# Reading side-chain swaps in a minibinder for ribosomal protein eS6

The target is small ribosomal subunit protein eS6 from Thermoplasma volcanium: MANSLAIIADPKTGKTYKREIPSERMSSLIGRKIGEEVDGVFFDLVGYKMKITGGSSVDGFAMRPDLQTQGKKQILVKYTSGYRGKNGIRKRITARGSIIGSDITQINLKITQYGPTPIEEKKDDQQA

The starting design is an 85-residue minibinder: GELVKDIRVLYRKGDRAVSEVKLPDGRYVRVTLNKRVGKLFATLFDKNFDQLDMESFEIKDYDNFIRAFFGNIGFEVDPEDIFRN

Co-folded model of the target and the binder:
Amino acid sequence: MANSLAIIADPKTGKTYKREIPSERMSSLIGRKIGEEVDGVFFDLVGYKMKITGGSSVDGFAMRPDLQTQGKKQILVKYTSGYRGKNGIRKRITARGSIIGSDITQINLKITQYGPTPIEEKKDDQQA
Amino acid sequence: GELVKDIRVLYRKGDRAVSEVKLPDGRYVRVTLNKRVGKLFATLFDKNFDQLDMESFEIKDYDNFIRAFFGNIGFEVDPEDIFRN
């Protein structure tokens, strides 16, 4: 099982970085929610700030910003993706709430404030 | 639709993979595979990386889902390109 994964997007350059999150750092993120700005120190990016934009659970459920919970909930959604047509069919799906818990294995973030040092990249993050 | 080629695999280890597609119009699509539970996710972001949409599907429907998700937003993609390095 891999560590939890942070996917950190940089809107100015269009580059996206990954950081594996050790469990000790994950404990500092528990209780935070989608839309919340967090200090980049949690990802070894001192001076940066970034906003939580989403994530997914270990069970493979995507976090929804409109559910103010740490757990899973069945919700009724408008099933309007292009491959399913546009007739407004509703479908019950399982969703994960917006509050970070220990079950979250991927956290999506975007940079909102830049620190003084460039973002350090692993070798597999170095693309043109 | 337009054929999309600006694709970067961000992570691939074990049962997990993440890739990101930059669309010609400046938006982004991020695709996550979770093979342990047989699921995939696609997330559409605007040019500022604010989330616009997300959908999850079963990996067994991968090709059809990927083509439909991109087609719904006006683009064409070869599903095999999403996780090619």

The site spans target strands that offer hydrophobic side chains (L5, I7, A9), polar groups (T16, Q106, N108) and lysines (K18, K51, K110), along with loops around P11, V58 to P65, and S81. The binder meets it with five strands, their loops and a helix.

Every structure and binding effect described here is predicted by computation, not measured in a laboratory. Each design is made from, and compared with, the best one so far, called the template. Swaps always refer to binder positions.

## 1. E20S/E55L

Is E20S/E55L harmful or helpful?

Prediction: Very harmful, apparently, so the template stays.

Binder E20, on strand 2, hydrogen-bonds to target T16 and rests against it, whereas the shorter serine hardly reaches it. On strand 5, L55 trades a hydrogen bond to target S81 for contact with target V77. Packing against target D59 and A62 also disappears. The lost hydrogen bonds may contribute, but this pair cannot tell us how to divide the blame.

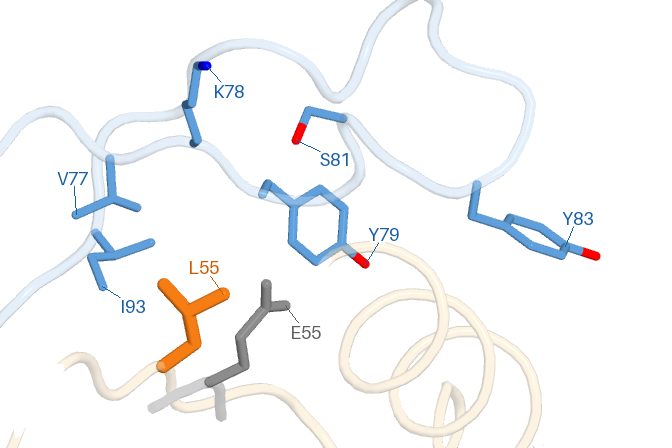
E55L near target V77, S81 and Y83, with the old side chain gray, the new one orange and target residues blue. Here and below, any dashes link polar atoms that lie close in one sampled model; the text follows the consensus of the predictions, so the two can differ.

## 2. F49S/Q51N

What does F49S/Q51N do to predicted affinity?

Prediction: Lowers it, and neither swap is kept.

The ring of binder loop residue F49 covers target A9, D10, P11, G14 and K110. Serine retains only K110, and the binder shifts its position. Nearby, binder N51 gains a hydrogen bond to the backbone of target T53, which seems too little to replace a broad aromatic contact.

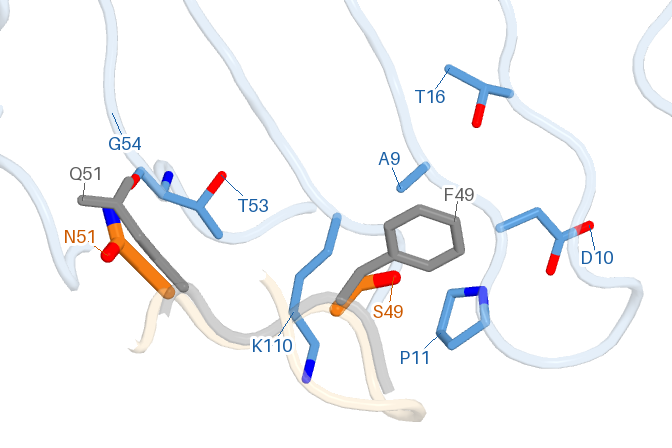
F49S/Q51N beside target A9, P11, T53 and K110.

## 3. K13R/F57W

Relative to the template, is K13R/F57W modelled as a tighter or a looser binder?

Prediction: Neither; affinity roughly matches, and the template stands.

On strand 1, R13 forms salt bridges with target E20 and D125. On strand 5, W57 keeps target Y79 but exchanges Y83 for S81 and G82. Some packing on target S56 and A62 is lost elsewhere. Surface salt bridges compete with water, which may explain why the new ones bring no net gain.

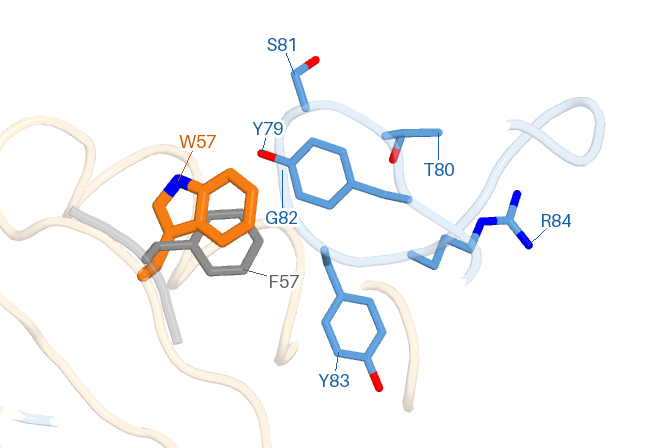
F57W among target Y79, S81, G82 and Y83.

## 4. Y11L/F49V

Might Y11L/F49V make this a weaker binder in the model?

Prediction: Yes, far weaker, so both swaps are dropped.

In the template, binder Y11 on strand 1 lies against target L5 and K18, while binder F49 covers the patch around target P11. With both rings replaced by smaller aliphatic groups, the binder cannot be placed reliably, so there are no new contacts to interpret. Losing two broad packing surfaces at once is a plausible cause.

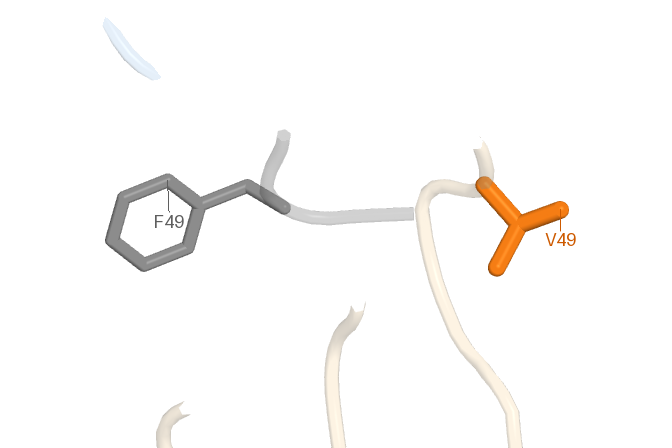
F49V, with the old binder laid onto the new pose and no target residues drawn.

## 5. R16Y/K39R

True or false: R16Y/K39R strengthens predicted binding?

Prediction: True, binding improves, and this design becomes the template.

On strand 2, R16 hydrogen-bonds to the backbone of target T105. Tyrosine instead packs against target L5 and hydrogen-bonds to Q106, suiting a spot that is part greasy and part polar. On strand 4, K39 only grazes target G60 and F61, but arginine lies against both and bonds to the G60 backbone. Either swap, or both, could supply the gain.

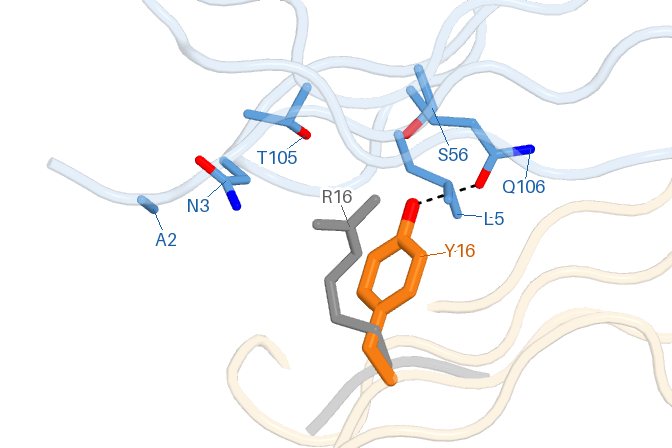
R16Y near target L5, T105 and Q106.

## 6. F41Y/F65K

Does F41Y/F65K help or harm?

Prediction: Neither, apparently, and the template is unchanged.

On strand 4, Y41 preserves packing on target S56 and A62 and adds hydrogen bonds to Q106 and N108. In the helix, K65 bonds to target S81 but approaches the like charge of target K91. Meanwhile, binder R30 and R39 lose their bonds to target N108 and G60, so gains and losses may cancel.

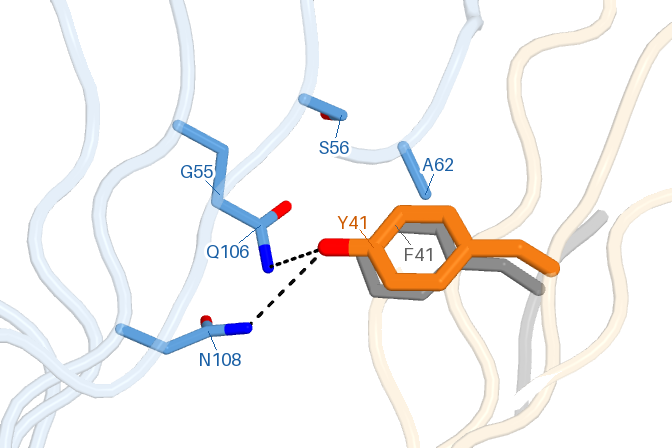
F41Y beside target S56, A62, Q106 and N108.

## 7. T43W/N64R

What happens to computed affinity with T43W/N64R?

Prediction: It rises slightly, and both swaps enter the template.

Neither original residue touches the target consistently. The large indole of W43, on strand 4, reaches target G55, S56 and Q106, while R64 in the helix leans on target Y83. Binder R39 loses target F61 and binder A68 loses Y83, which may be why the added packing yields so little.

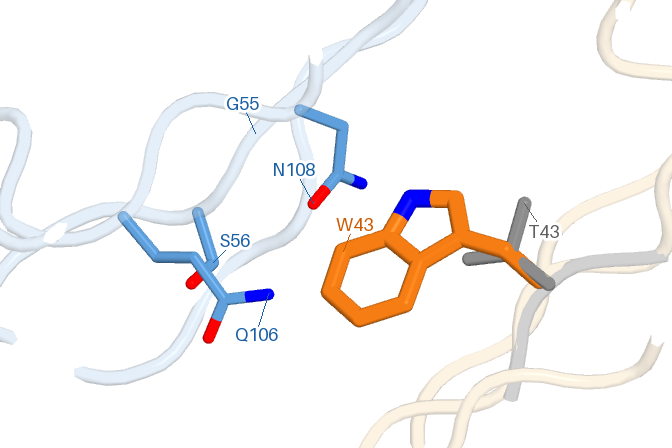
T43W with target G55, S56, Q106 and N108.

## 8. L40A/F65R

Should we expect L40A/F65R to bind more tightly or more loosely than the template?

Prediction: Neither; affinity is about equal, and the swaps are left behind.

Binder positions 40, on strand 4, and 65, in the helix, make no lasting contact with the target before or after. Elsewhere, target Y83 exchanges binder F57 for A68. Little change is reasonable for side chains that do not engage the site.

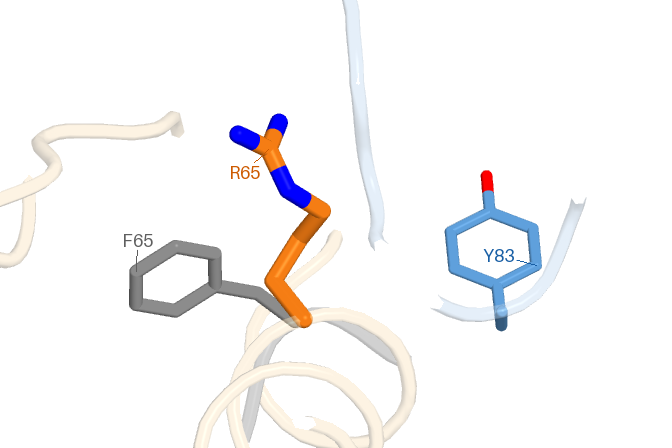
F65R shown with target Y83.

## 9. W43Q/A68Q

Would W43Q/A68Q weaken the modelled binding?

Prediction: Yes, it is weaker, so the template holds.

Binder Q43 gives up the indole's packing for a hydrogen bond to target N108. In the helix, Q68 gains bonds to the backbone of target G82 and Y83. However, binder R30 and T32 lose their bonds to target N108 and Q106, and binder Y16 leaves target L5. The new polar contacts seem to come at the expense of established ones.

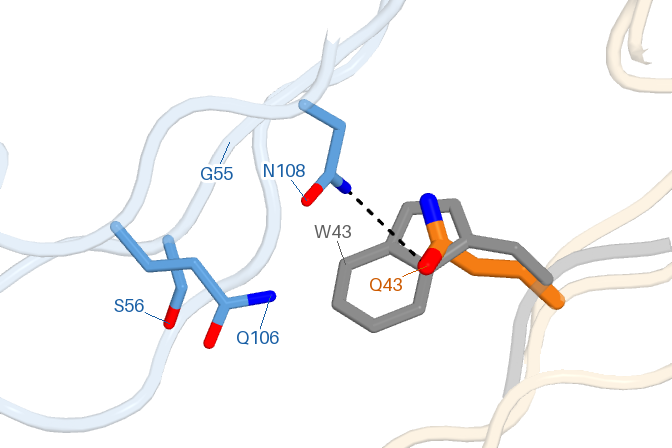
W43Q near target G55, S56, Q106 and N108.

## 10. W43S/E55A

True or false: W43S/E55A strengthens computed binding?

Prediction: False; binding is essentially unchanged, and so is the template.

Binder S43 loses the indole's packing and only brushes target N108. Binder A55 trades a hydrogen bond to target S81 for packing on Y83. One swap might compensate for the other, but neither W43 nor E55 appears essential. Losing tryptophan is therefore unlikely to be the whole explanation for design 9.

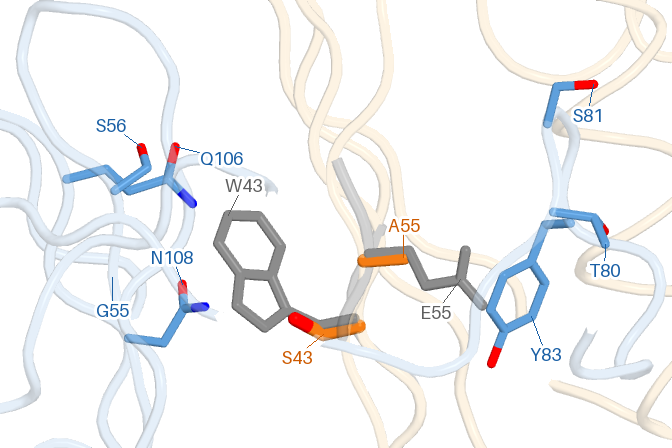
W43S/E55A with target S56, S81, Y83 and N108.

## 11. V18I/Q51Y

Is V18I/Q51Y a help or a hindrance?

Prediction: Neither, apparently, so it is not carried forward.

On strand 2, I18 keeps valine's contact with target I7 and extends to Q106. In the binder's loop, Y51 settles against target P65, which glutamine scarcely reaches. These additions may be offset elsewhere, as binder Y11 loses a hydrogen bond to target E20 and binder M54 leaves target R64.

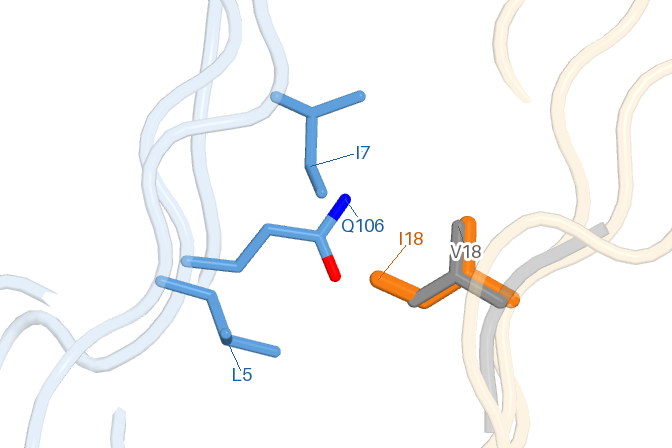
V18I beside target L5, I7 and Q106.

## 12. L10D/N72I

How does L10D/N72I affect predicted affinity?

Prediction: It lowers it, and the template stays.

On strand 1, L10 rests on target T16. Aspartate instead hydrogen-bonds to T16 and forms a salt bridge with target K18, but binder E20 loses its own bond to T16. In the helix, I72 adds target T80 to an existing contact with S81. Stripping water from a new charge may cost more than its bonds repay, although L10D is not tested alone.

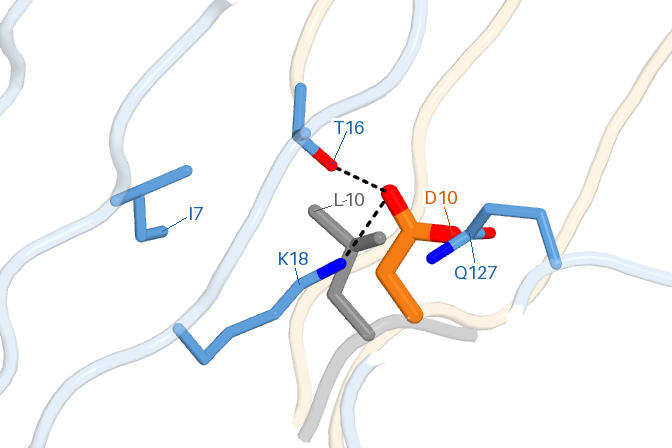
L10D near target I7, T16, K18 and Q127.

## 13. F49Q/M54Y

Compared with the template, is F49Q/M54Y predicted to be tighter or looser?

Prediction: Much looser, and both swaps are discarded.

Binder Q49 still touches target A9, P11 and K110 but loses D10 and G14. On strand 5, Y54 keeps target R64 and adds A62. These modest changes do not fully explain so large a drop. Still, serine, valine and glutamine at position 49 all occur in poorer designs, suggesting that this patch prefers a flat, nonpolar ring.

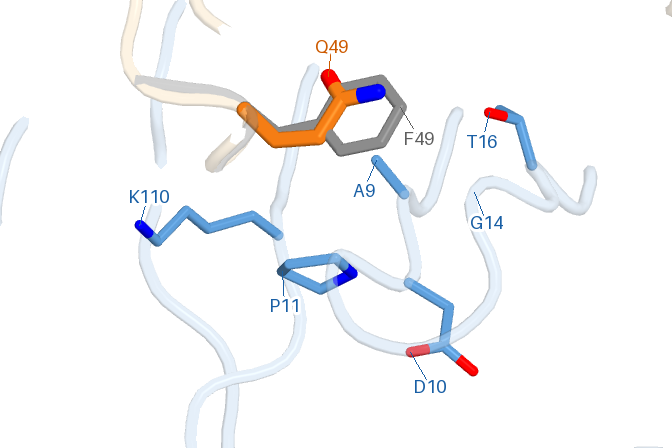
F49Q among target A9, D10, P11, G14 and K110.

## 14. V37L/E55T

Could V37L/E55T leave the modelled binder weaker?

Prediction: Not weaker, just about equivalent, so the template remains.

In a binder loop, L37 touches target D59 as valine does, and its extra carbon finds no new partner. Binder T55 loses glutamate's hydrogen bond and most of its contact with target S81. As in design 10, that bond looks dispensable.

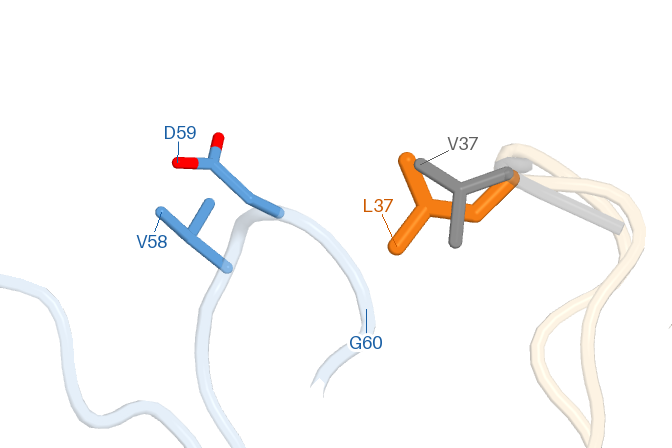
V37L beside target V58, D59 and G60.

## 15. E20S/R30Q

True or false: E20S/R30Q improves predicted binding?

Prediction: False; binding gets weaker, and the pair is dropped.

On strand 3, Q30 loses arginine's charge but retains its packing on target I7 and hydrogen bond to N108. Binder S20 again falls short of bonding to target T16. Both designs containing E20S fare poorly, which points to that lost contact without clearing the accompanying swaps.

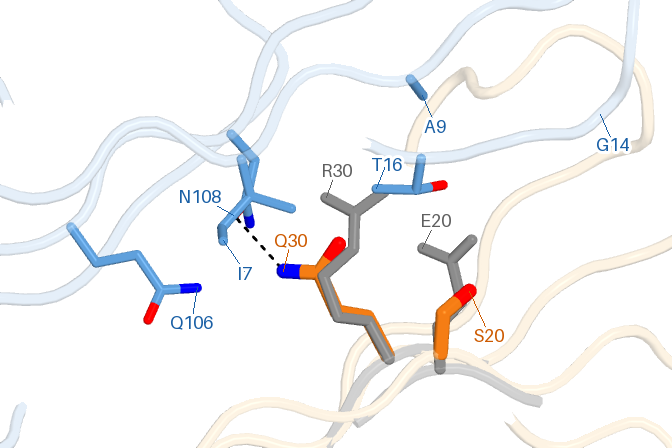
E20S/R30Q with target I7, T16 and N108.

## 16. R30E/K47Y

Is R30E/K47Y helpful or harmful?

Prediction: Harmful, apparently, so the template stands.

Binder E30 hydrogen-bonds to target Q106 and N108 but no longer covers I7, and binder T32 loses its bond to Q106. Binder loop position 47 only skims target P11 with either side chain. Position 30 is thus the likelier cause, perhaps because arginine supplies packing without competing with its neighbour for Q106.

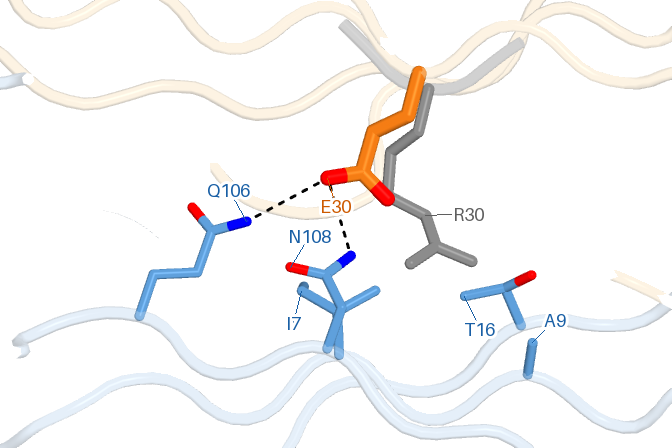
R30E near target I7, Q106 and N108.

## 17. K13L/T32Y

What does K13L/T32Y do to modelled affinity?

Prediction: Lowers it sharply, and neither swap is kept.

On strand 3, the compact T32 hydrogen-bonds to target Q106, whereas tyrosine loses that bond and lies against target S56. Binder L13 picks up target M1. Elsewhere, binder Y11 loses target K18 and E20, and binder Y16 loses target L5. A bulky ring at 32 may unsettle the fit between the sheets, though K13L could also disturb its neighbours.

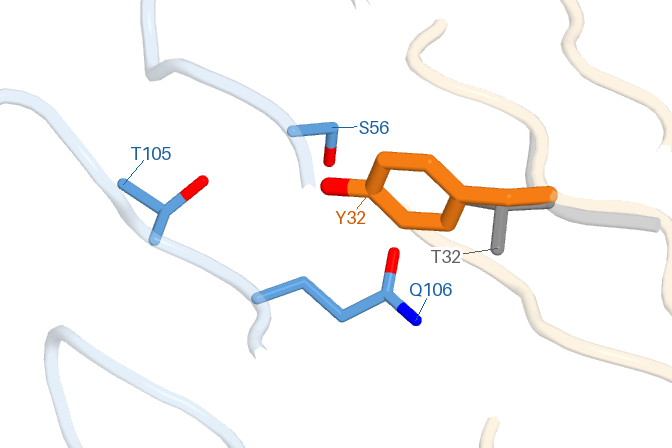
T32Y beside target S56, T105 and Q106.

## 18. F41V/N48D

Relative to the template, is F41V/N48D expected to be a tighter or a looser binder?

Prediction: Tighter, and it becomes the template.

Binder V41 keeps only target A62 from phenylalanine's partners, yet its neighbours gain: binder N34 bonds to the backbone of target V58, binder R39 regains target F61, and binder W43 reaches target N108. The smaller residue may let them settle closer. Binder D48 keeps its loop's backbone hydrogen bond to target K110 and adds a negative charge that may attract this lysine. The two contributions cannot be separated.

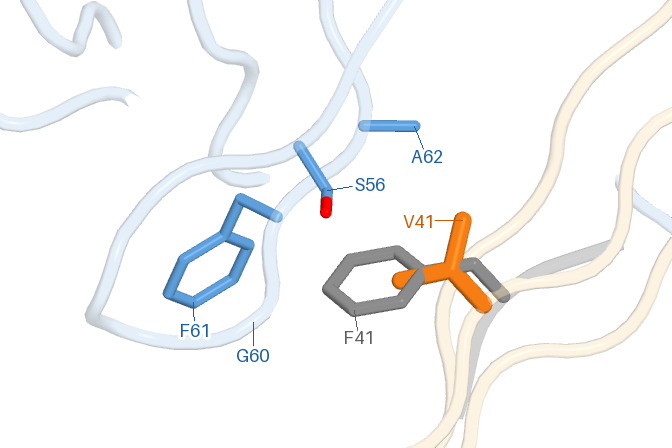
F41V with target S56, G60, F61 and A62.

## What the target wants

Design 18 is the best overall, combining R16Y/K39R/F41V/T43W/N48D/N64R, and is predicted to bind far better than the start. Its sequence is: GELVKDIRVLYRKGDYAVSEVKLPDGRYVRVTLNKRVGRLVAWLFDKDFDQLDMESFEIKDYDRFIRAFFGNIGFEVDPEDIFRN

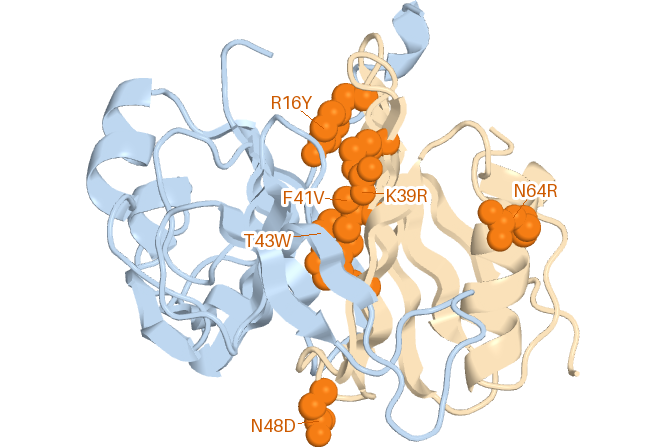
The final complex, with the target pale blue, the binder pale orange and side chains that differ from the start as orange spheres.

Because the swaps come in pairs, preferences at single positions are inferences. The predictions most consistently favor phenylalanine at binder position 49, over target A9 to G14. They also favor glutamate at 20 and a nonpolar side chain at 10 for target T16, a long hydrogen-bonding residue at 30 for target I7 and N108, and a small polar one at 32 for target Q106.

Around this core, the favored design places tyrosines at 11 and 16 against target L5, arginine at 39 along the target's G60 loop, and aspartates at 48 and 50 near target K110. It pairs a small residue at 41 with tryptophan at 43, though that ring seems optional, and position 55 appears to accept small replacements.

The predictions argue against removing the ring at 49, shortening 20, enlarging 32, or placing acids at 10 or 30. Above all, they favor preserving established packing and hydrogen bonds over adding polar contacts that displace them.